Nanobody design against a RelE/ParE family toxin

The target was a bacterial type II toxin-antitoxin system RelE/ParE family toxin.

Target sequence: MSYRIEWLRSAVRELNALPVPVAMRIGEAVGRLAEKPRPSGCKKLTGHKDLWRIRIGNYRVIYFIGDAIKLVRIEKVSDRKDAYR

Starting nanobody, numbered sequentially along the chain: QVQLQESGGGLVQAGGSLRLSCAASGSVGRILYWGWYRQAPGKQRELVAAIRDTGETFYANSVKGRFTISRDNAANTVYLQMNSLKPEDTAVYYCNVIIGDPETGLSPYWGQGTQVTVSS

Structure prediction before any mutation:
Amino acid sequence: MSYRIEWLRSAVRELNALPVPVAMRIGEAVGRLAEKPRPSGCKKLTGHKDLWRIRIGNYRVIYFIGDAIKLVRIEKVSDRKDAYR
Amino acid sequence: QVQLQESGGGLVQAGGSLRLSCAASGSVGRILYWGWYRQAPGKQRELVAAIRDTGETFYANSVKGRFTISRDNAANTVYLQMNSLKPEDTAVYYCNVIIGDPETGLSPYWGQGTQVTVSS
């Protein structure tokens, strides 16, 4: 059974601020989470219940997985260099 | 729901031209991105050309100067004009759209693909 993909409005705004090819590549990768929400290379975020991260090039996508309701919610799209402090 | 129908593929000799079309039908709301991807046998699918709702375009380096993406907003249709075709352009070409959706944020849709074969 595939997962439903939802995006926070802030994550949509973050995506739409990226160059077209990057936005399309991230959109394609997120689409694959519907079938495989924990793909190779994903990481569960420490200190956050049910938050996960995948990397696409120089960018990270942070998302929630709700297995009981078959939901993936995209919460943040950011450049890797902006996420560190 | 949104359906995508690609057309315009076929067999053409090297140096020739083809024009692909992709028409969106159904509950077509606000289309944010149109894209053309291609996949050759044994290779991964690659983004060939894209256009954002603002008009910004992208072309893969392998097709720059030969391919042109354009759209007709009234017909909810995107085109890929392919000139100076090479055998390396042989692939199945897929249309992709990303639609803004107030409930889910974004909804992607994919066409079934159309075969382009360029003979030497």

All structures and binding changes were computed, not measured, and reflect how a model judged each variant's predicted interface.

Trial 1. The binder took four swaps: R to V at position 52, E to I at 56, T to K at 104 and G to Y at 105. Computed binding went down sharply. Binder R52 had hydrogen-bonded to the target's L18 backbone and, with E56, rested against target V20, while binder T104 had paired its backbone with target W7. The variant could not be placed reliably, and no single swap could be blamed. The starting design remained the running best.

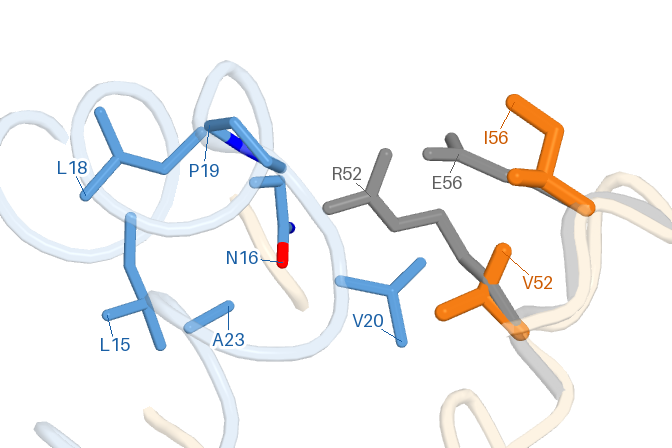
R to V at 52 and E to I at 56, overlaid on the earlier pose, with old side chains gray, new ones orange and target residues, including L18 and V20, blue. Here and below, any dashes link polar atoms that lie close in one sampled model; the discussion ignores those that don't recur across predictions.

Trial 2. With P to Q at position 108, in the binder's CDR3, the modelled interface improved. Proline had made no lasting contact, whereas glutamine hydrogen-bonded to the backbone of G27 in a target helix. Its flexible amide offers a donor that proline lacks, which plausibly explained the gain. This became the running best.

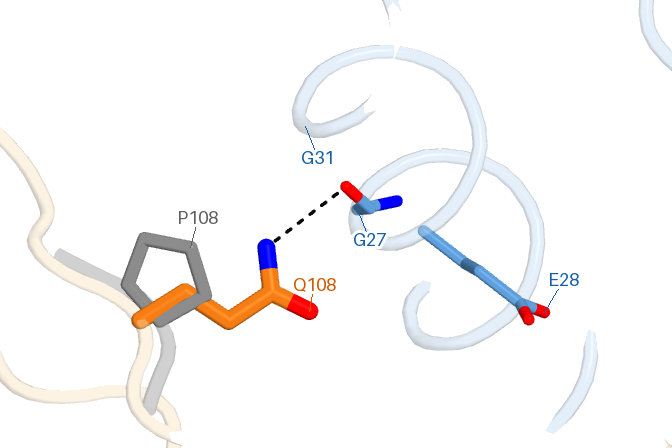
P to Q at 108, with target G27, E28 and G31.

Trial 3. Combining L to G at position 32, W to F at 34, F to L at 58 and L to F at 106 gave a much poorer predicted binder. Binder F58 had covered target V20 and P21, and binder L106 had lain against target W7 and V12. The two CDR1 residues had only grazed the target, though they may have supported their loop. No dependable complex emerged, and the set was dropped with its effects unseparated.

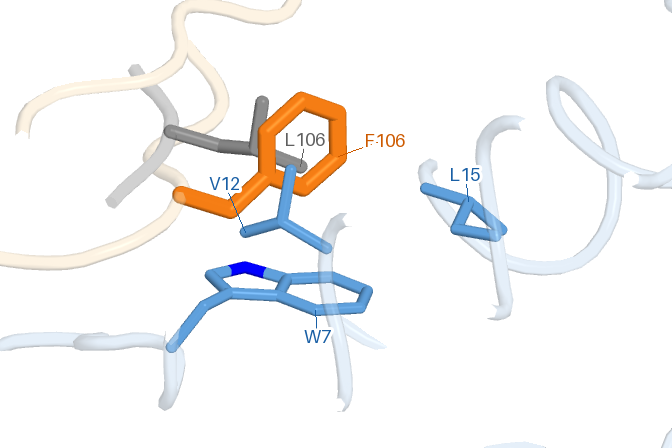
L to F at 106, with target W7, V12 and L15.

Trial 4. Swapping F to Y at position 58, in CDR2, left predicted affinity about the same. Either ring lay against target V20 and P21, so the added hydroxyl seemed to be tolerated without adding anything. The running best kept F58.

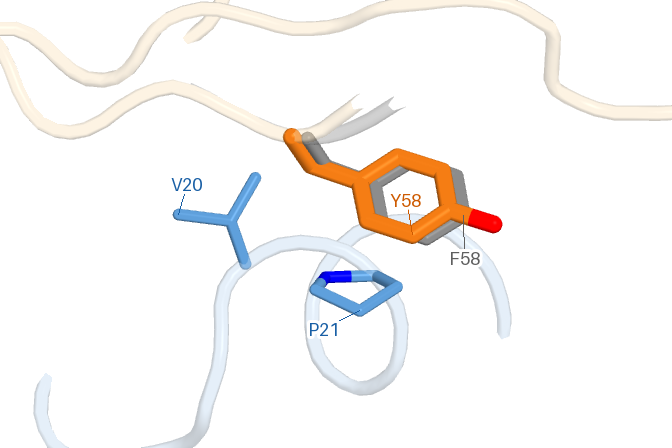
F to Y at 58, beside target V20 and P21.

Trial 5. After Y to R at position 33, in CDR1, the design was far less likely to bind, by the model. The tyrosine had touched target A23 and M24 and hydrogen-bonded to target N16; with arginine, the binder's placement was uncertain. A flexible, charged side chain probably suited this nonpolar patch poorly. The swap was discarded.

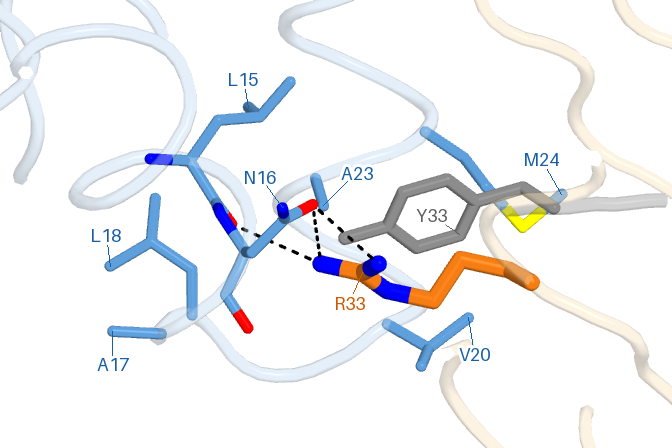
Y to R at 33, with target residues including N16, A23 and M24.

Trial 6. Computed binding went up with G to R at position 100, in CDR3. Glycine had no consistent partner, and the arginine sat near target R9, where like charges would ordinarily repel. The contacts did not explain the gain. R100 joined Q108 in the running best.

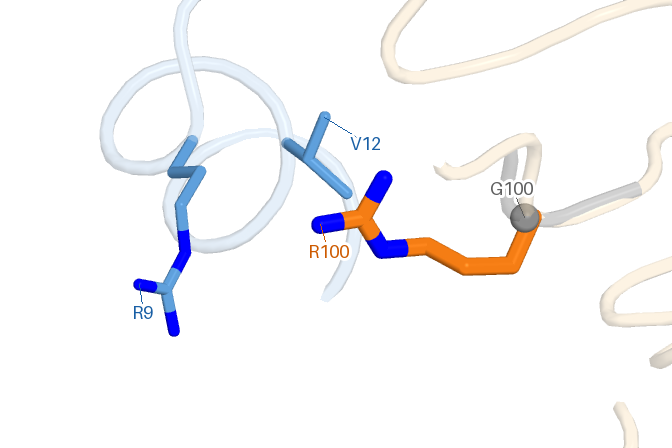
G to R at 100, with target R9 and V12.

Trial 7. Four swaps came together: Y to F at position 33, D to N at 53, I to M at 99 and G to L at 105. Predicted affinity increased. Binder F33 gave up the hydrogen bond to target N16 but kept A23 and M24 and added V20, while binder R52 gained a bond to N16. Binder L105 settled against target W7 and R9, where glycine had only skimmed the surface, and binder R100 was no longer close to R9. Positions 53 and 99 made no regular contact. Added packing and less repulsion may both have helped, but no swap was isolated. All four were carried forward.

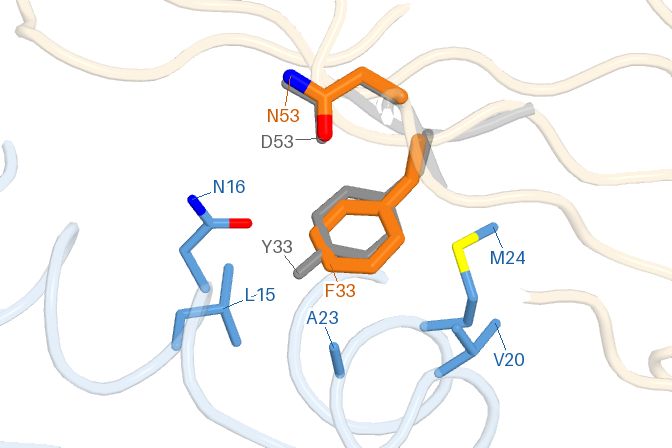
Y to F at 33 and D to N at 53, with target residues including N16, V20 and M24.

Trial 8. CDR3 received R to K at position 100, E to L at 103, T to S at 104 and L to F at 105, and the modelled interface deteriorated greatly. Binder T104 had touched target E6 and shared a backbone hydrogen bond with target W7; serine bonded to target R9 instead. Binder F105 lost the leucine's contacts, L103 merely brushed R9, and K100 had no stable partner. The loop appeared to have slipped off the target strand, and the set was rejected.

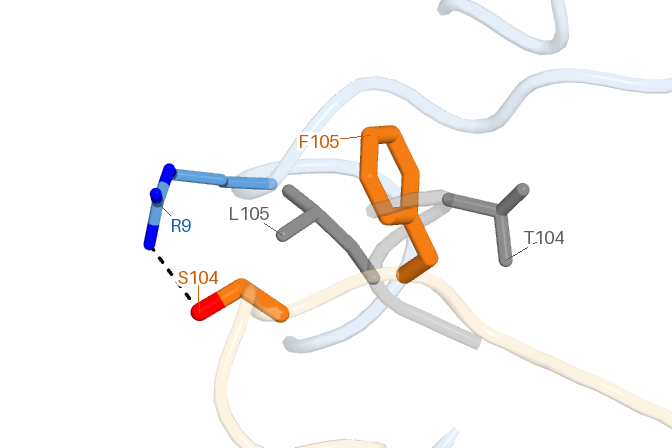
T to S at 104 and L to F at 105, with target R9 and the old binder overlaid on the new pose.

Trial 9. On its own, L to F at position 106 made a far poorer predicted binder. Leucine had fitted against target W7 and V12. Phenylalanine kept W7 but exchanged V12 for target L15 and G27, suggesting that the larger, flat ring could not occupy the same spot despite being hydrophobic too. The binder's L106 stayed.

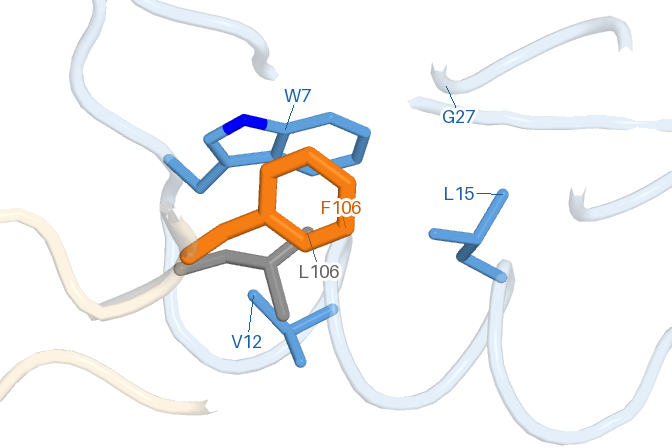
L to F at 106, with target W7, V12, L15 and G27.

Trial 10. Computed binding held roughly level with N to I at position 96, at the base of CDR3. Isoleucine pressed against target M24, which asparagine had hardly reached, but binder Y37 lost its own contact with M24. One contact may simply have replaced another. The swap was not kept.

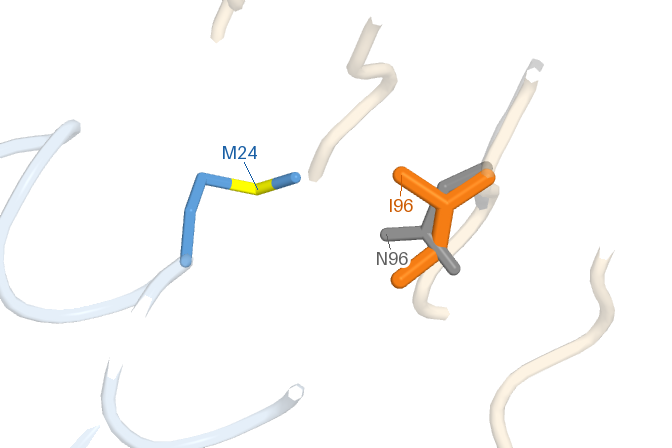
N to I at 96, beside target M24.

Trial 11. Predicted affinity decreased steeply with R to Y at position 52, in CDR2. The arginine had lain along target V20 and hydrogen-bonded to the target's N16 side chain and the N16 and L18 backbones. The variant had no trustworthy placement. A rigid ring with one hydroxyl probably could not reproduce the bonds made by arginine's broad guanidinium group, and R52 was retained.

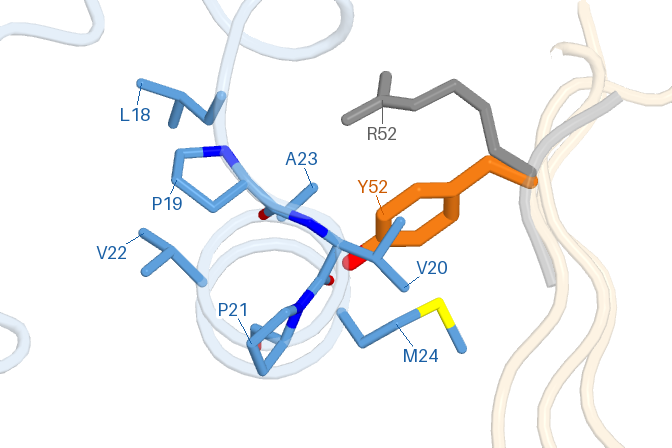
R to Y at 52, overlaid on the earlier pose, with target L18 through M24.

Trial 12. With T to D at position 104, in CDR3, the modelled interface deteriorated severely. Aspartate formed a salt bridge with target R9, but the contact with target E6 and the backbone bond to target W7 disappeared. Binder L105 also came away from W7 and R9. Threonine's branched side chain favors an extended backbone, which may have sustained a strand pairing worth more than the new charge pair. The running best was unchanged.

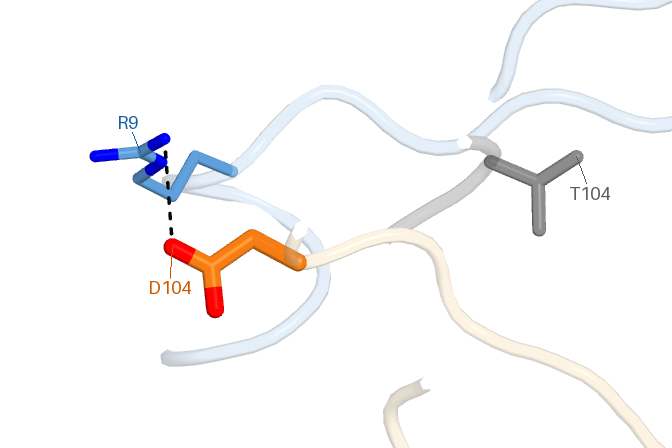
T to D at 104, with target R9 and the old binder overlaid on the new pose.

Trial 13. Swapping L to S at position 106 made the design much less likely to bind, by the model. Serine lost target W7 and V12 and only brushed target I5. Binder T104 lost its hold on the target strand and binder R100 again approached target R9. New contacts from binder S107 to W7 and binder F33 to target N16 did not compensate. A small polar residue seemed unable to anchor the loop, and the swap was dropped.

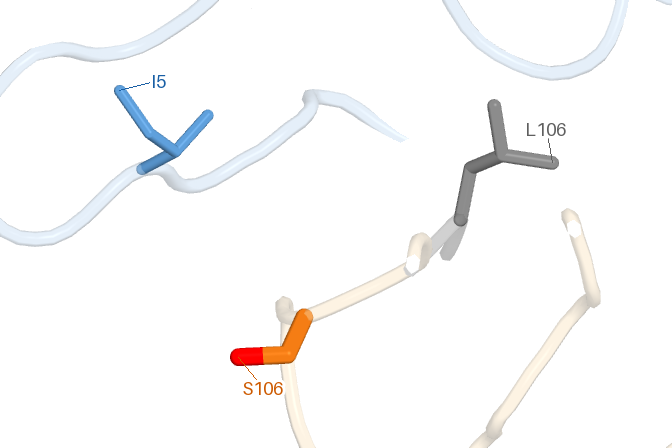
L to S at 106, with target I5 and the old binder overlaid on the new pose.

Trial 14. E to R at position 103, in CDR3, made little difference to predicted affinity. Glutamate had no persistent contact, and arginine lay near the similarly charged target R4. Tolerance of a charge reversal suggested that this side chain contributed little. The running best kept E103.

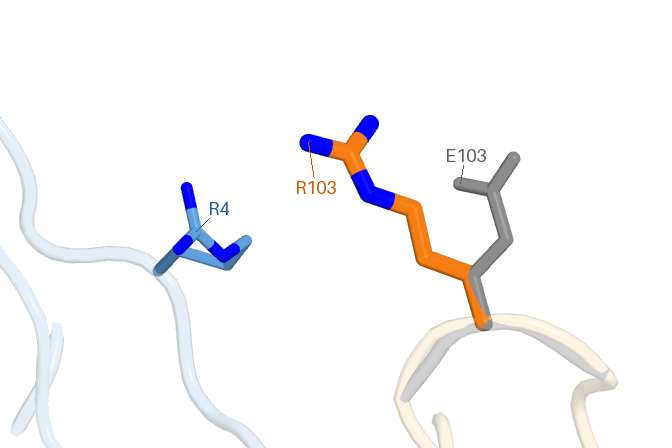
E to R at 103, with target R4.

Trial 15. Computed binding went far down after A to L at position 50, in CDR2. Alanine's methyl group had sat against target M24, which binder F33 and L47 also touched. With leucine, the model found no convincing arrangement, perhaps because this crowded spot had no room for a larger side chain. A50 stayed.

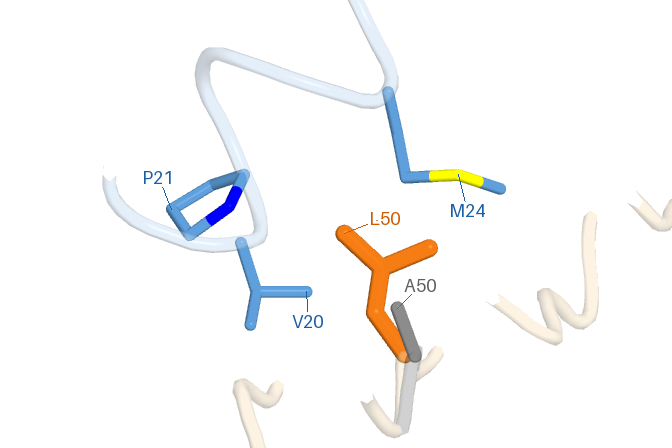
A to L at 50, with target V20, P21 and M24.

Trial 16. R to L at position 52 produced a much poorer predicted binder, whose position on the target was unresolved. Leucine could in principle cover target V20, but its side chain cannot hydrogen-bond to target N16 or L18. As with tyrosine, losing arginine's polar network was the likely cause. The swap was discarded.

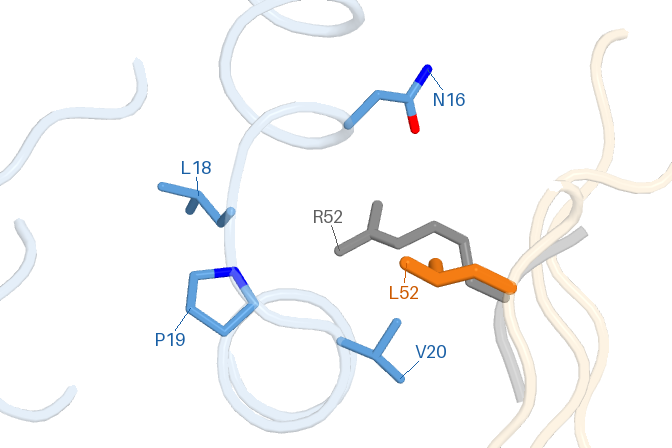
R to L at 52, with target N16, L18, P19 and V20.

Trial 17. The swaps were L to H at position 32, R to K at 52, R to I at 100 and L to F at 106. Predicted affinity decreased greatly. Binder K52 still met target V20 and the N16 backbone but lost arginine's other hydrogen bonds. Binder I100 gained packing against target V12 and N16, H32 stayed marginal, and F106 again traded target V12 for L15. Contacts from binder A50 to target M24 and binder T104 to target E6 also went. Since F106 had been costly alone, lysine's share was unclear. None of the swaps was kept.

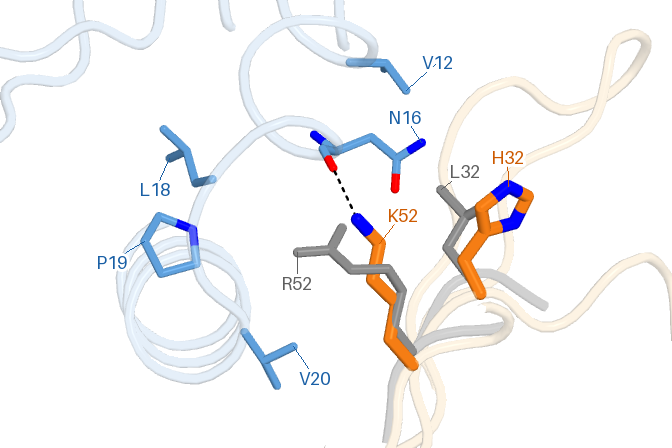
R to K at 52 and L to H at 32, with target residues including N16, L18 and V20.

Trial 18. With F to D at position 33, R to Y at 52, E to Y at 56 and L to W at 106, the design was far less likely to bind, by the model. No reliable complex was available to inspect. Y52 had already been damaging alone; a charge facing target V20, A23 and M24 and a bulky ring beside target W7 and V12 may have added to the cost. The set was dropped.

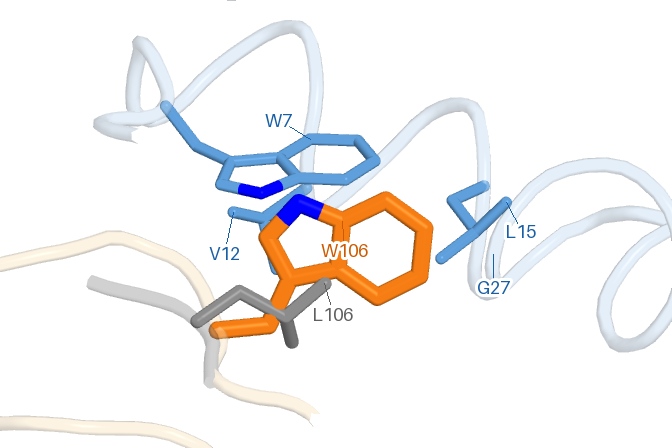
L to W at 106, overlaid on the earlier pose, with target W7, V12, L15 and G27.

Trial 19. F to Y at position 58, repeated on the current running best, left computed binding essentially unchanged. The ring kept target V20 and P21, and this time the tyrosine also hydrogen-bonded to target R25. Such a bond may gain little where it competes with water. F58 was retained.

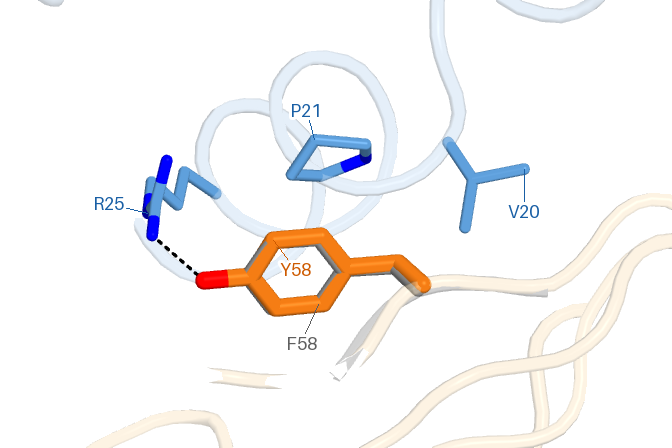
F to Y at 58, with target V20, P21 and R25.

The best design overall came from trial 7 and was a far better predicted binder than the start, with a confidently modelled interface. It carried Y to F at position 33, D to N at 53, I to M at 99, G to R at 100, G to L at 105 and P to Q at 108.

Final sequence: QVQLQESGGGLVQAGGSLRLSCAASGSVGRILFWGWYRQAPGKQRELVAAIRNTGETFYANSVKGRFTISRDNAANTVYLQMNSLKPEDTAVYYCNVIMRDPETLLSQYWGQGTQVTVSS

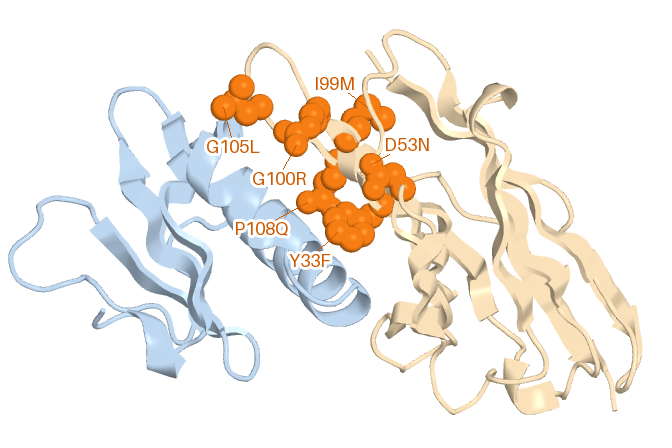
The whole final complex, with the target pale blue, the binder pale orange and side chains that differ from the start as orange spheres.

The predictions favored a binder that enclosed the target's nonpolar V20, P21, A23 and M24 patch, using aromatic rings at binder positions 33 and 58, a small alanine at 50, and framework Y37 and L47. Either F or Y served at 58. Beside that patch, they favored arginine at binder position 52 for hydrogen bonds to target N16 and L18. Further along the target helix, binder Q108 bonded to the G27 backbone, while binder R45 and W110, never varied, engaged target E28.

In CDR3, the predictions favored threonine at 104, paired by its backbone with target W7, and a medium-sized leucine at 106 against target W7 and V12. Leucine at 105 added packing, though it arrived only in a group, and arginine at 100 helped for no evident reason. They argued against a charge at binder position 33, extra bulk at 50, replacing R52, either a ring or a small polar residue at 106, and trading the strand pairing at 104 for a contact with target R9.